Antibody Fv design against molybdopterin converting factor subunit 1

The site on this archaeal protein, molybdopterin converting factor subunit 1, posed a problem of mixed chemistry. Its largely helical surface set methionine, leucine and proline among acidic, basic and amide side chains, so a binder had to cover nonpolar patches while accommodating the polar groups between them. All structures and binding outcomes described here were computed, and none came from an assay.

Target sequence: MLLKVKYFARFRELAGKGEEDFEVGDGINVLDLKKMILNDHPLLLSYESSMIVARNDNFARDEEYLRAGDEIDFFPPVSGG

Starting Fv: VH: QVQLKESGPGLVAPSQSLSITCTVSGFSLEVYHVNWVRQPPGKGLEWLGMIRYDGTELYNSALKSRLSISKDNSKSQVFLKMNSLHTDDTARYYCARGDKYAMDYWGQGTTLTVSS VL: DIQMTQSPASLSASVGETVTITCRASGNADNLVAWYQQKQGKSPQLLVYYANRLADGVPSRFSGSGSGTQYSLKINSLQPEDFGSYYCQHEDDTAVTFGGGTKLEIK

Folding the sequences together gives this model.
């Protein structure tokens, strides 16, 4: 299935791009995608536990399964939290 | 319950080919890389290659002409082939899960002896 | 490929001492450095990844540090079970390379 992945704020610089297409197999959840992203973009590793992930404009839980055409957004933690 | 287990022939004659199977459980080969690493008796670790979650293969450049790595995601198996064996290929062969630019889980390894 | 030069090759120390093992990368490793412990007759076990992060279940007496081309593994308050061999490792998008190893012997 094909996904759209987007990087926001400083994650654009750390990933070296603002967005990319991701082709993944069936049965992949948000946690699995996070692992793939970290293995493709090592400068994001420092944010592994604090990065914020949204699926189709809603905050995403790690256990949510992905569907074809999903937009998955990655951005850094909010300051003052 | 992440596990990796290597299975190989044990003893092989020079000039023959090696085939080792890594059977994994507790994780998906569509999410994690798998590395092959060997260790000759009394010596250090030598990386042989990896197959990434997306099927991309990387190889140790000194050995690339003799190596082939493949996988079957549905069977949870990764395969190492090495051609034109030499006695210097005698070693313990490991498969190890790749994550975060490191190898977080290792099999017990299987010993290969190359001898007449 | 980035080569990892590990030192010392062997080290003897007493229980309770603090020891440091170093690796020098032939180019900038970008903190993509891991450390492994291998006890005699066993498989390697991950201690540290991303230069300074402890793997799950690793005692806090282990720590990694470094940046650029210089990386270290420190073992505080050495215990008898820490005897064995230690390896550094670098990985990038082309290759994985290991250091030559350090054999740690307890006096």
């Amino acid at each position: 299935m094909l996904l759209k992945v987007k990087y926001f704020a400083r994650f654009r610089e750390l990933a070296g791009k603002g967005e990319e297409d991701f082709e993944v197999g069936d049965g992949i959840n948000v946690l699995d995608l996070k692992k793939m992203i970290l293995n493709d973009h090592p400068l994001l590793l420092s944010y592994e536990s604090s990065m914020i992930v949204a699926r189709n404009d809603n905050f995403a839980r790690d256990e949510e399964y992905l569907r074809a055409g999903d937009e998955i957004d990655f951005f850094p933690p909010v300051s003052g939290g | 319950q992440v596990q990796l287990k290597e299975s190989g022939p044990g003893l092989v004659a020079p000039s023959q080919s090696l085939s080792i199977t890594c059977t994994v459980s507790g994780f998906s080969l569509e999410v994690y890389h798998v590395n092959w690493v060997r260790q000759p008796p009394g010596k250090g670790l030598e990386w042989l290659g990896m197959i990434r979650y997306d099927g991309t293969e990387l190889y140790n450049s000194a050995l690339k002409s003799r190596l082939s790595i493949s996988k079957d995601n549905s069977k949870s198996q990764v395969f190492l082939k090495m051609n034109s064996l030499h006695t210097d290929d005698t070693a313990r062969y490991y498969c190890a899960r790749g994550d975060k630019y490191a190898m977080d889980y290792w099999g017990q390894g299987t010993t290969l002896t190359v001898s007449s | 490929d980035i080569q990892m030069t590990q030192s010392p090759a062997s080290l003897s120390a007493s229980v309770g001492e603090t020891v440091t093992i170093t690796c020098r990368a032939s180019g900038n490793a970008d903190n993509l450095v891991a450390w492994y412990q291998q006890k005699q007759g066993k498989s390697p076990q991950l201690l540290v990844y991303y230069a300074n992060r402890l793997a799950d279940g690793v005692p806090s007496r282990f720590s990694g540090s470094g940046s650029g081309t210089q990386y270290s593994l420190k073992i505080n308050s050495l215990q008898p079970e820490d005897f064995g061999s230690y390896y550094c490792q670098h990985e990038d998008d082309t290759a994985v390379t290991f250091g030559g190893g350090t054999k740690l012997e307890i006096k």

Numbering is sequential along each chain. Binder residues carry VH or VL, and residues without a chain label belong to the target. At the start, CDR-H1 and CDR-H2 lay along the target from Asp32 to Asp40, CDR-H3 reached from Asn39 to Glu48, and VL met Pro42, Leu45, Ser46 and Glu48. Each design was made from, and compared with, the parent sequence, meaning the best one up to that point.

Design 1. The swap VH His33Asn replaced a CDR-H1 ring that only grazed target Asn39. Predicted binding was improved, and the swap was kept. The asparagine was just as marginal a contact, but VH Asp99 traded its hydrogen bond to Asn39 for a salt bridge with Lys35, while VH Tyr32 lost its hydrogen bond to that lysine. The benefit may have been indirect, with a smaller residue letting its neighbours settle differently.

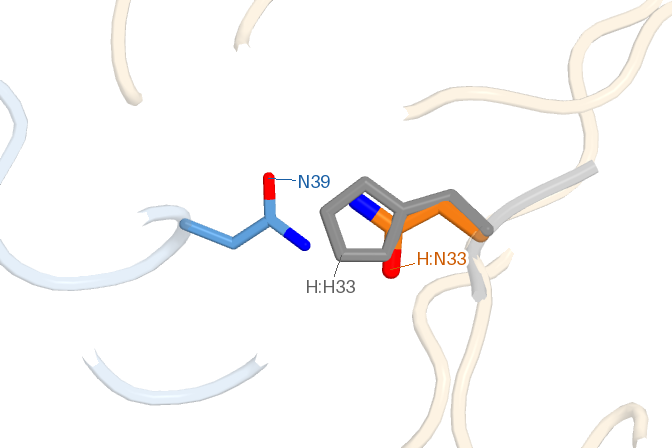
VH His33Asn is shown near target Asn39, with the old side chain gray, the new one orange and the target blue. The close-ups each come from a single predicted structure, whose polar contacts are dashed; a bond that most other predictions lack is treated as absent in the text.

Design 2. VH Glu30Gln, VH Tyr53His and VH Tyr101Trp came together. The glutamate had brushed Gly25 and Met36. VH Tyr53 had rested on Met36 and hydrogen-bonded to Asp40, and VH Tyr101 had covered Asn39, Pro42 and Leu45 while bonding to the Asn39 backbone. Computed binding went up, and all three swaps entered the parent sequence. The glutamine bonded to the Gly25 backbone and lay against Ile28, the histidine kept its predecessor's contacts, and the tryptophan added Asp40 and moved its backbone bond to Leu38. VH Tyr32 and VH Asp99 reverted to their starting hydrogen bonds. The glutamine's new contacts may have helped, but that swap was not tested alone.

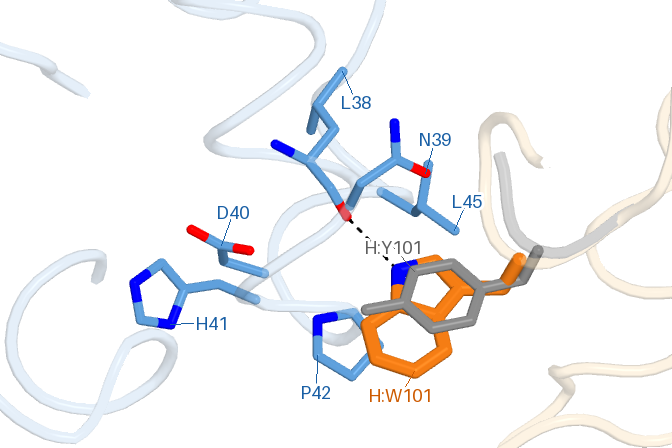
VH Tyr101Trp is shown with target Leu38, Asn39, Asp40, Pro42 and Leu45.

Design 3. VH Trp101Tyr removed the indole that bonded to the Leu38 backbone and covered Asn39, Asp40, Pro42 and Leu45. Predicted binding was essentially unchanged, so tryptophan stayed. Tyrosine bonded to the backbones of Leu38 and Asn39 and covered much the same patch. Either ring apparently served, which suggested that the gain in design 2 owed more to the other swaps.

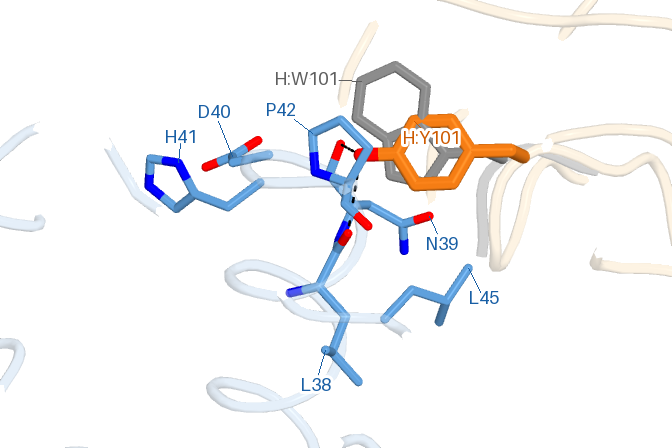
VH Trp101Tyr is shown against target Leu38 through Pro42, and Leu45.

Design 4. VH Val31Lys put a long, charged side chain where valine had nestled against Asp32, Lys35 and Met36. The predicted effect was strongly negative. No reliable bound arrangement emerged, so new contacts could not be assigned. Lysine may have fitted poorly against the helix or been repelled by Lys35, despite the nearby Asp32.

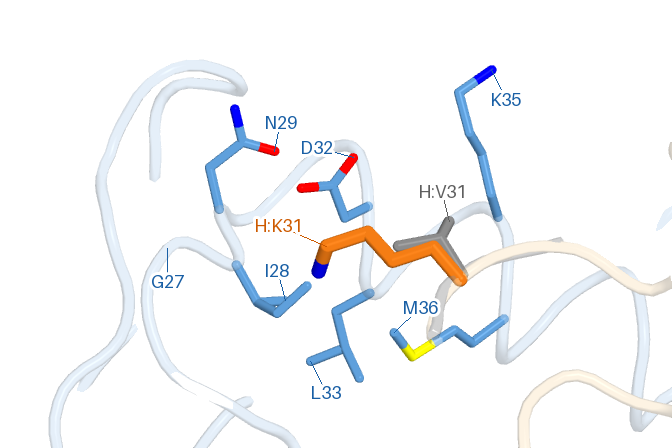
VH Val31Lys is laid onto the parent's pose, near target Ile28, Asp32, Lys35 and Met36.

Design 5. VH Asn33Ser and VH Gly98Arg changed two residues that had scarcely reached Asn39. Computed binding went down. The serine made no lasting contact, while the arginine and VH Trp101 bonded to the Asn39 backbone. VH Arg52 lost its own bond to that backbone, and VH Val31 came away from Lys35. Fitting in the arginine may have disturbed these neighbours, although the serine could also have been responsible.

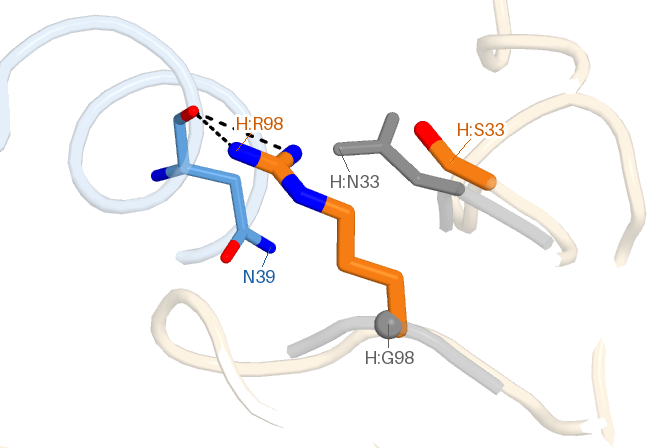
VH Gly98Arg and VH Asn33Ser are shown beside target Asn39.

Design 6. VH Asp99His and VH Trp101Pro altered CDR-H3, where the aspartate had hydrogen-bonded to Asn39 and the tryptophan had spanned the patch around Pro42. Predicted binding was reduced. Histidine kept the Asn39 bond and leaned on Lys35, but proline touched only Pro42, and VH Lys100 lost its packing against Glu48. A new contact between VL Asp30 and Leu43 did not compensate. Proline offers little surface and no hydrogen-bond donor, a plausible cost alongside the lost acid.

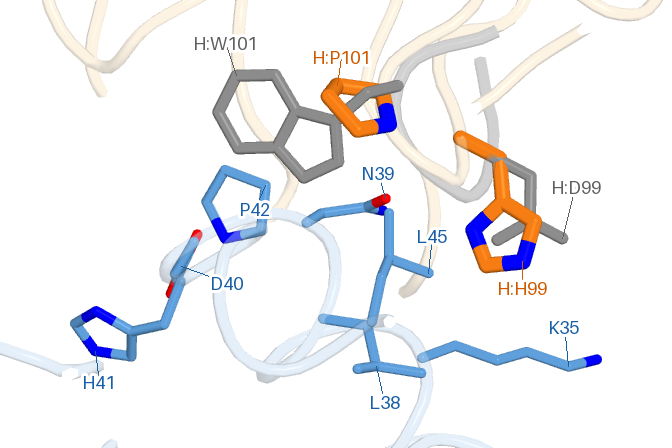
VH Trp101Pro and VH Asp99His are shown with target Lys35, Leu38, Asn39, Pro42 and Leu45.

Design 7. VH Tyr32Phe removed the hydroxyl from a ring that had lain against Lys35 and hydrogen-bonded to it. VH Lys100Arg replaced a residue that had touched Leu45, formed a salt bridge with Glu48 and bonded through its backbone to Asn39. The pair was expected to enhance affinity and was carried forward. Phenylalanine still rested on Lys35, and arginine kept the lysine's partners, so the contacts did not explain the gain. The broader guanidinium group may have paired better with Glu48.

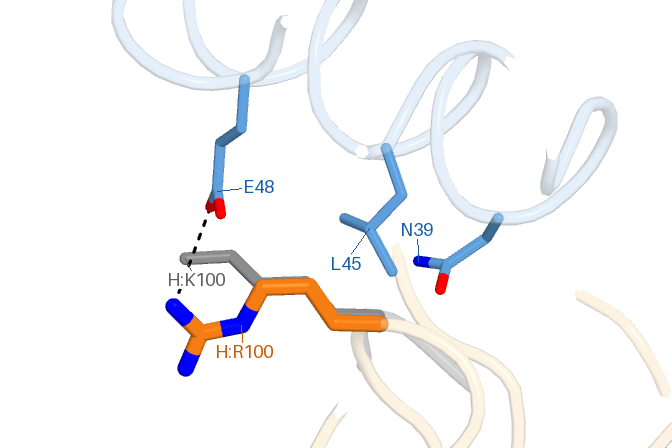
VH Lys100Arg is shown with target Asn39, Leu45 and Glu48.

Design 8. VH Glu57Thr, VH Gly98Asp and VL Ala29Val were combined. Of the old residues, only the glycine had even skimmed the target, at Asn39. Computed binding stayed about level, and the parent sequence was retained. The aspartate remained at the fringe of Asn39, the other two made no steady contact, and VH Gln30 slipped off Ile28. These swaps were probably too peripheral to matter much.

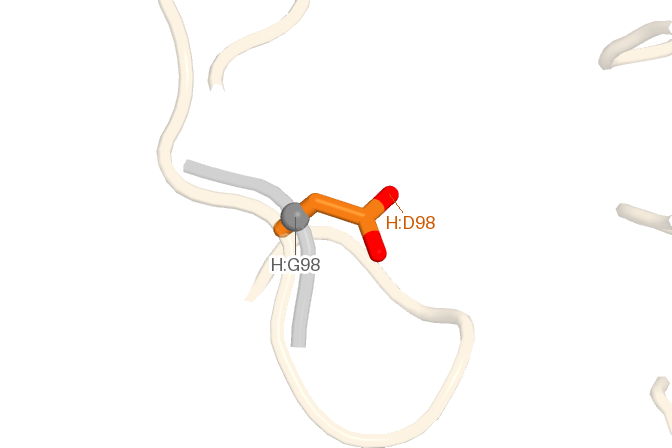
VH Gly98Asp is shown with no target residue close enough to draw.

Design 9. VH His53Ser shortened a CDR-H2 residue that, in this parent, sat against Phe22, Met36 and Asp40 and hydrogen-bonded to the last. The predicted effect was negative. Serine made no stable contact, and VH Trp101 also lost touch with Asp40. Since both tyrosine and histidine had engaged Met36 and Asp40, the position appeared to need a ring's reach as well as a hydrogen-bond donor.

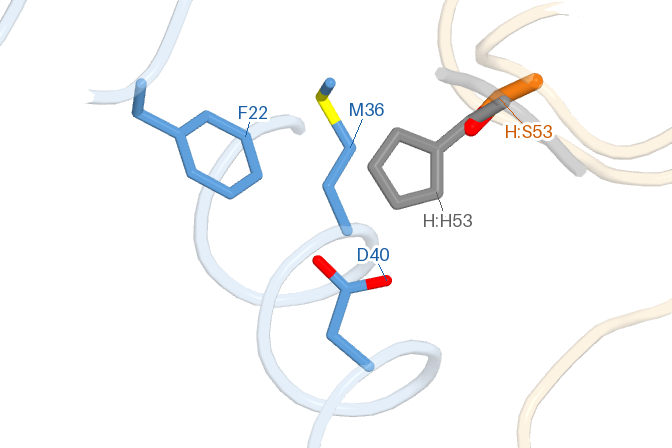
VH His53Ser is shown with target Phe22, Met36 and Asp40.

Design 10. VH Asp99Gln was paired with VL Leu32Phe. The aspartate by now only grazed Asn39, and the leucine rested on Pro42. Computed binding went down sharply. The glutamine lay against Lys35 and the phenylalanine reached Leu43 as well as Pro42, while VH Trp101 left Asp40. The added packing may have been outweighed by losing a negative charge near Lys35, or by crowding from the larger ring.

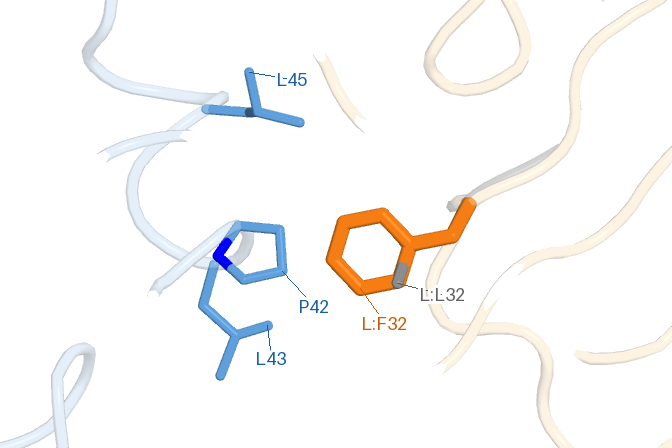
VL Leu32Phe is shown with target Pro42, Leu43 and Leu45.

Design 11. VH Ala102Lys and VL Ala95Ser replaced alanines in CDR-H3 and CDR-L3 that had no persistent contact with the target. Predicted binding was greatly reduced. Neither new residue engaged the target, but VH Arg100 gained contact with Leu38 and VL Tyr50 lost Ser46. These shifts hinted at an indirect effect, perhaps a bulky lysine displacing CDR-H3.

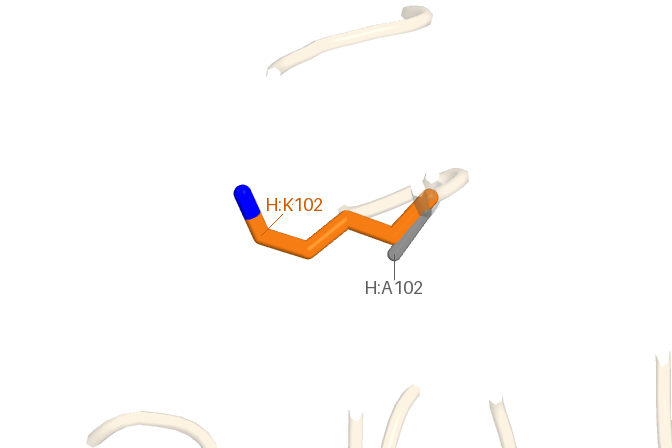
VH Ala102Lys is shown without target residues, none being near enough.

Design 12. VH Phe32Asn, VL Ala29Val and VL Val33Leu changed the ring lying on Lys35 and two CDR-L1 residues that had not engaged the target. This combination was expected to reduce affinity. The asparagine gave up Lys35 and merely brushed Asn39, and the VL positions stayed out of contact. Loss of the aromatic surface, which tyrosine and phenylalanine had both offered to the lysine's aliphatic stem, was the likeliest cause.

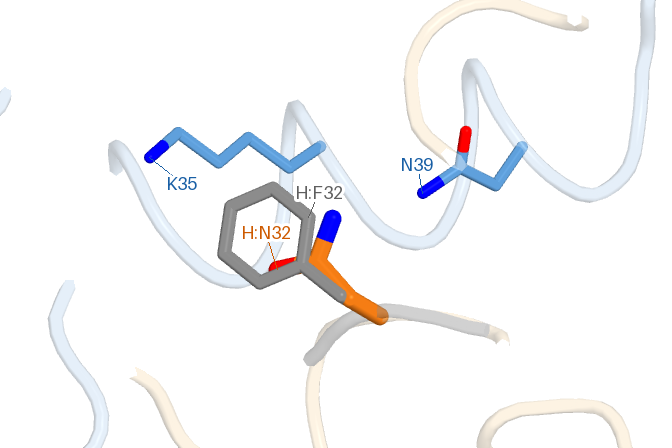
VH Phe32Asn is shown with target Lys35 and Asn39.

Design 13. VH Val31Ile enlarged the residue against Asp32, Lys35 and Met36, while VH Glu57Thr and VL Asp92Ser removed acids with no regular target partner. The predicted effect was about neutral, and none was adopted. Isoleucine kept the valine's contacts and added Ile28, but VH Gln30 lost Ile28, so one contact may simply have replaced another. The threonine and serine found no partners.

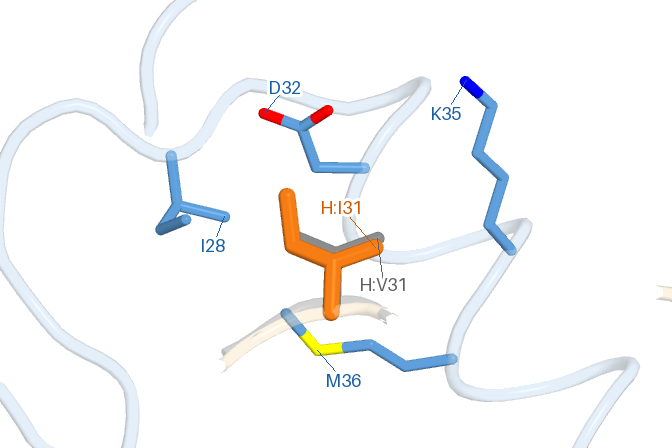
VH Val31Ile is shown with target Ile28, Asp32, Lys35 and Met36.

Design 14. VL Ala51Thr and VL Arg53Asn altered CDR-L2. The alanine had no steady contact, whereas the arginine had bonded to the Leu45 backbone and formed a salt bridge with Glu48. Predicted binding was about unchanged, and the parent sequence stood. Neither new residue held the target. The arginine's bonds thus seemed dispensable, possibly because VH Arg100 already paired with Glu48.

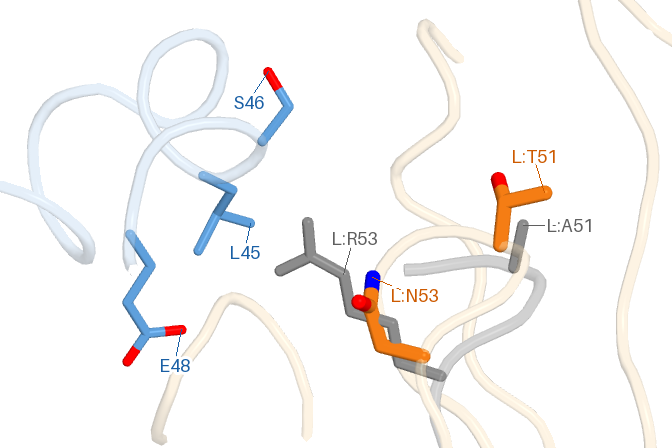
VL Arg53Asn and VL Ala51Thr are shown with target Leu45, Ser46 and Glu48.

Design 15. VH Val31Ile was made alone, at the valine touching Asp32, Lys35 and Met36. Computed binding hardly moved, and valine stayed. Isoleucine again took over Ile28 from VH Gln30. The position evidently tolerated a slightly larger branched, nonpolar side chain, in contrast to lysine, without profiting from it.

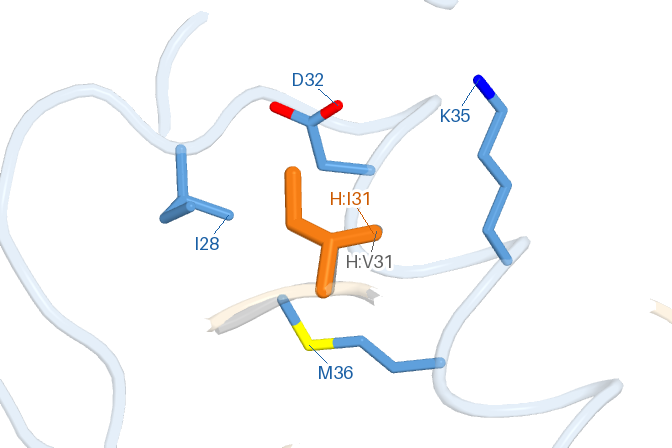
The lone swap VH Val31Ile is shown among target Ile28, Asp32, Lys35 and Met36.

Design 16. VH Glu57Thr, VH Ala102Lys and VL Asp92Ser all replaced residues lacking a stable target contact. The predicted effect was strongly negative. The new residues stayed off the target too, but VH Arg100 moved against Leu38 and the like-charged Lys35. VH Gln30 lost Ile28, VH Val31 lost Lys35 and VH Trp101 lost Asp40. The other two swaps had been tolerated in design 13, so suspicion fell on the lysine shared with design 11, which probably distorted CDR-H3.

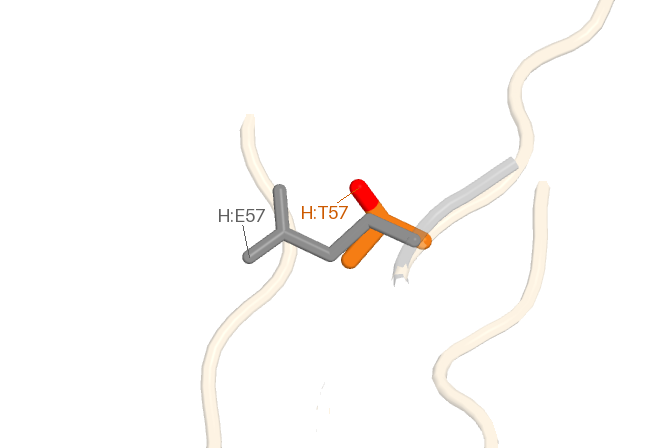
VH Glu57Thr is shown with no target residue within drawing range.

Design 17. VH Gln30His, VH Trp101Tyr and VL Tyr50Arg spanned the interface. The glutamine had met Gly25 and Ile28, the tryptophan Leu38, Asn39, Asp40 and Pro42, and the tyrosine Leu45 and Ser46. Computed binding dropped steeply, and the complex could not be placed with confidence. Because VH Trp101Tyr had been neutral earlier, the other swaps were likelier causes, perhaps through the charge brought next to nonpolar Leu45.

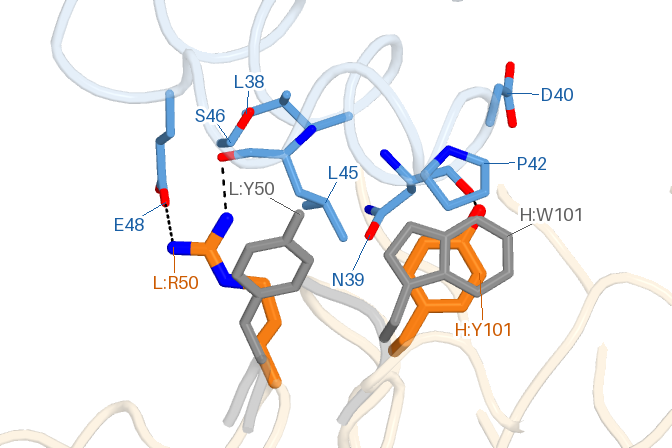
VH Trp101Tyr and VL Tyr50Arg are shown with target Leu38, Asn39, Pro42, Leu45, Ser46 and Glu48.

Design 18. VH Asp99Leu, VL Tyr49His and VL Tyr50Thr replaced the acid at the edge of Asn39, a framework tyrosine grazing Glu48, and the ring over Leu45 and Ser46. The set was expected to reduce affinity greatly. Leucine lay against Lys35, histidine made no lasting contact, threonine scarcely reached Leu45, and VL Arg53 lost its salt bridge to Glu48. That bridge had seemed expendable in design 14, so uncovering Leu45 or removing the acid was the more plausible cost.

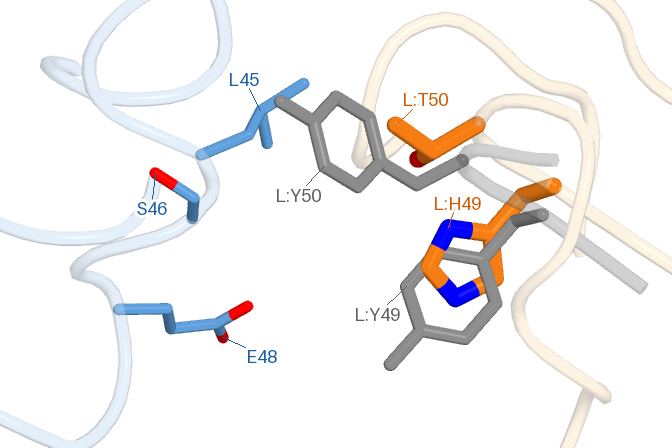
VL Tyr50Thr and VL Tyr49His are shown with target Leu45, Ser46 and Glu48.

The best sequence overall was design 7, which carried His33Asn, Glu30Gln, Tyr53His, Tyr101Trp, Tyr32Phe and Lys100Arg, all in VH. Its predicted binding was greatly improved over the start, and its interface was modelled with moderate confidence.

Final Fv: VH: QVQLKESGPGLVAPSQSLSITCTVSGFSLQVFNVNWVRQPPGKGLEWLGMIRHDGTELYNSALKSRLSISKDNSKSQVFLKMNSLHTDDTARYYCARGDRWAMDYWGQGTTLTVSS VL: DIQMTQSPASLSASVGETVTITCRASGNADNLVAWYQQKQGKSPQLLVYYANRLADGVPSRFSGSGSGTQYSLKINSLQPEDFGSYYCQHEDDTAVTFGGGTKLEIK

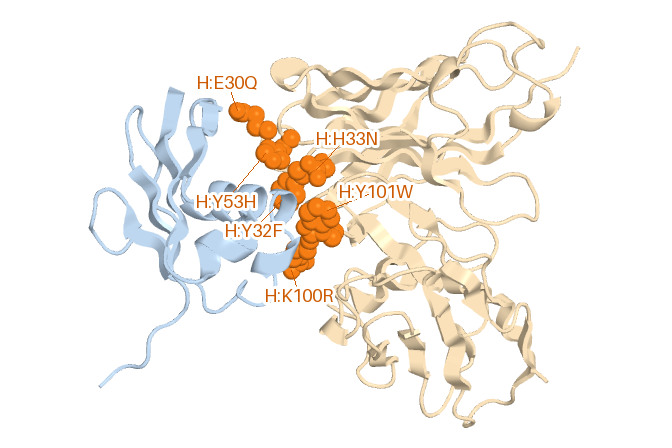
The whole final complex is shown with the target pale blue, the binder pale orange and the side chains that differ from the start as orange spheres.

The predictions favored a binder that covered the target from Asp32 to Glu48 with rings and compact nonpolar side chains, supported by polar bonds. Single swaps gave the clearest preferences: valine or isoleucine at VH 31, a hydrogen-bonding ring such as histidine at VH 53 for Met36 and Asp40, and tryptophan or tyrosine at VH 101 over Asn39 and Pro42. Asparagine was preferred to histidine at VH 33. Combined swaps pointed, less firmly, to glutamine at VH 30, phenylalanine at VH 32 against Lys35, arginine at VH 100 facing Glu48, leucine at VL 32 on Pro42 and tyrosine at VL 50 over Leu45.

The predictions disfavored lysine at VH 31 and serine at VH 53. Computed binding also fell in every design that put lysine at VH 102, removed the ring at VH 32, VH 101 or VL 50, or replaced VH Asp99, although those changes always came with others. A small residue at VH 102 and the acid at VH 99 therefore looked worth keeping despite their scant direct contact, while VH 57, VL 53 and VL 92 appeared to leave room for change.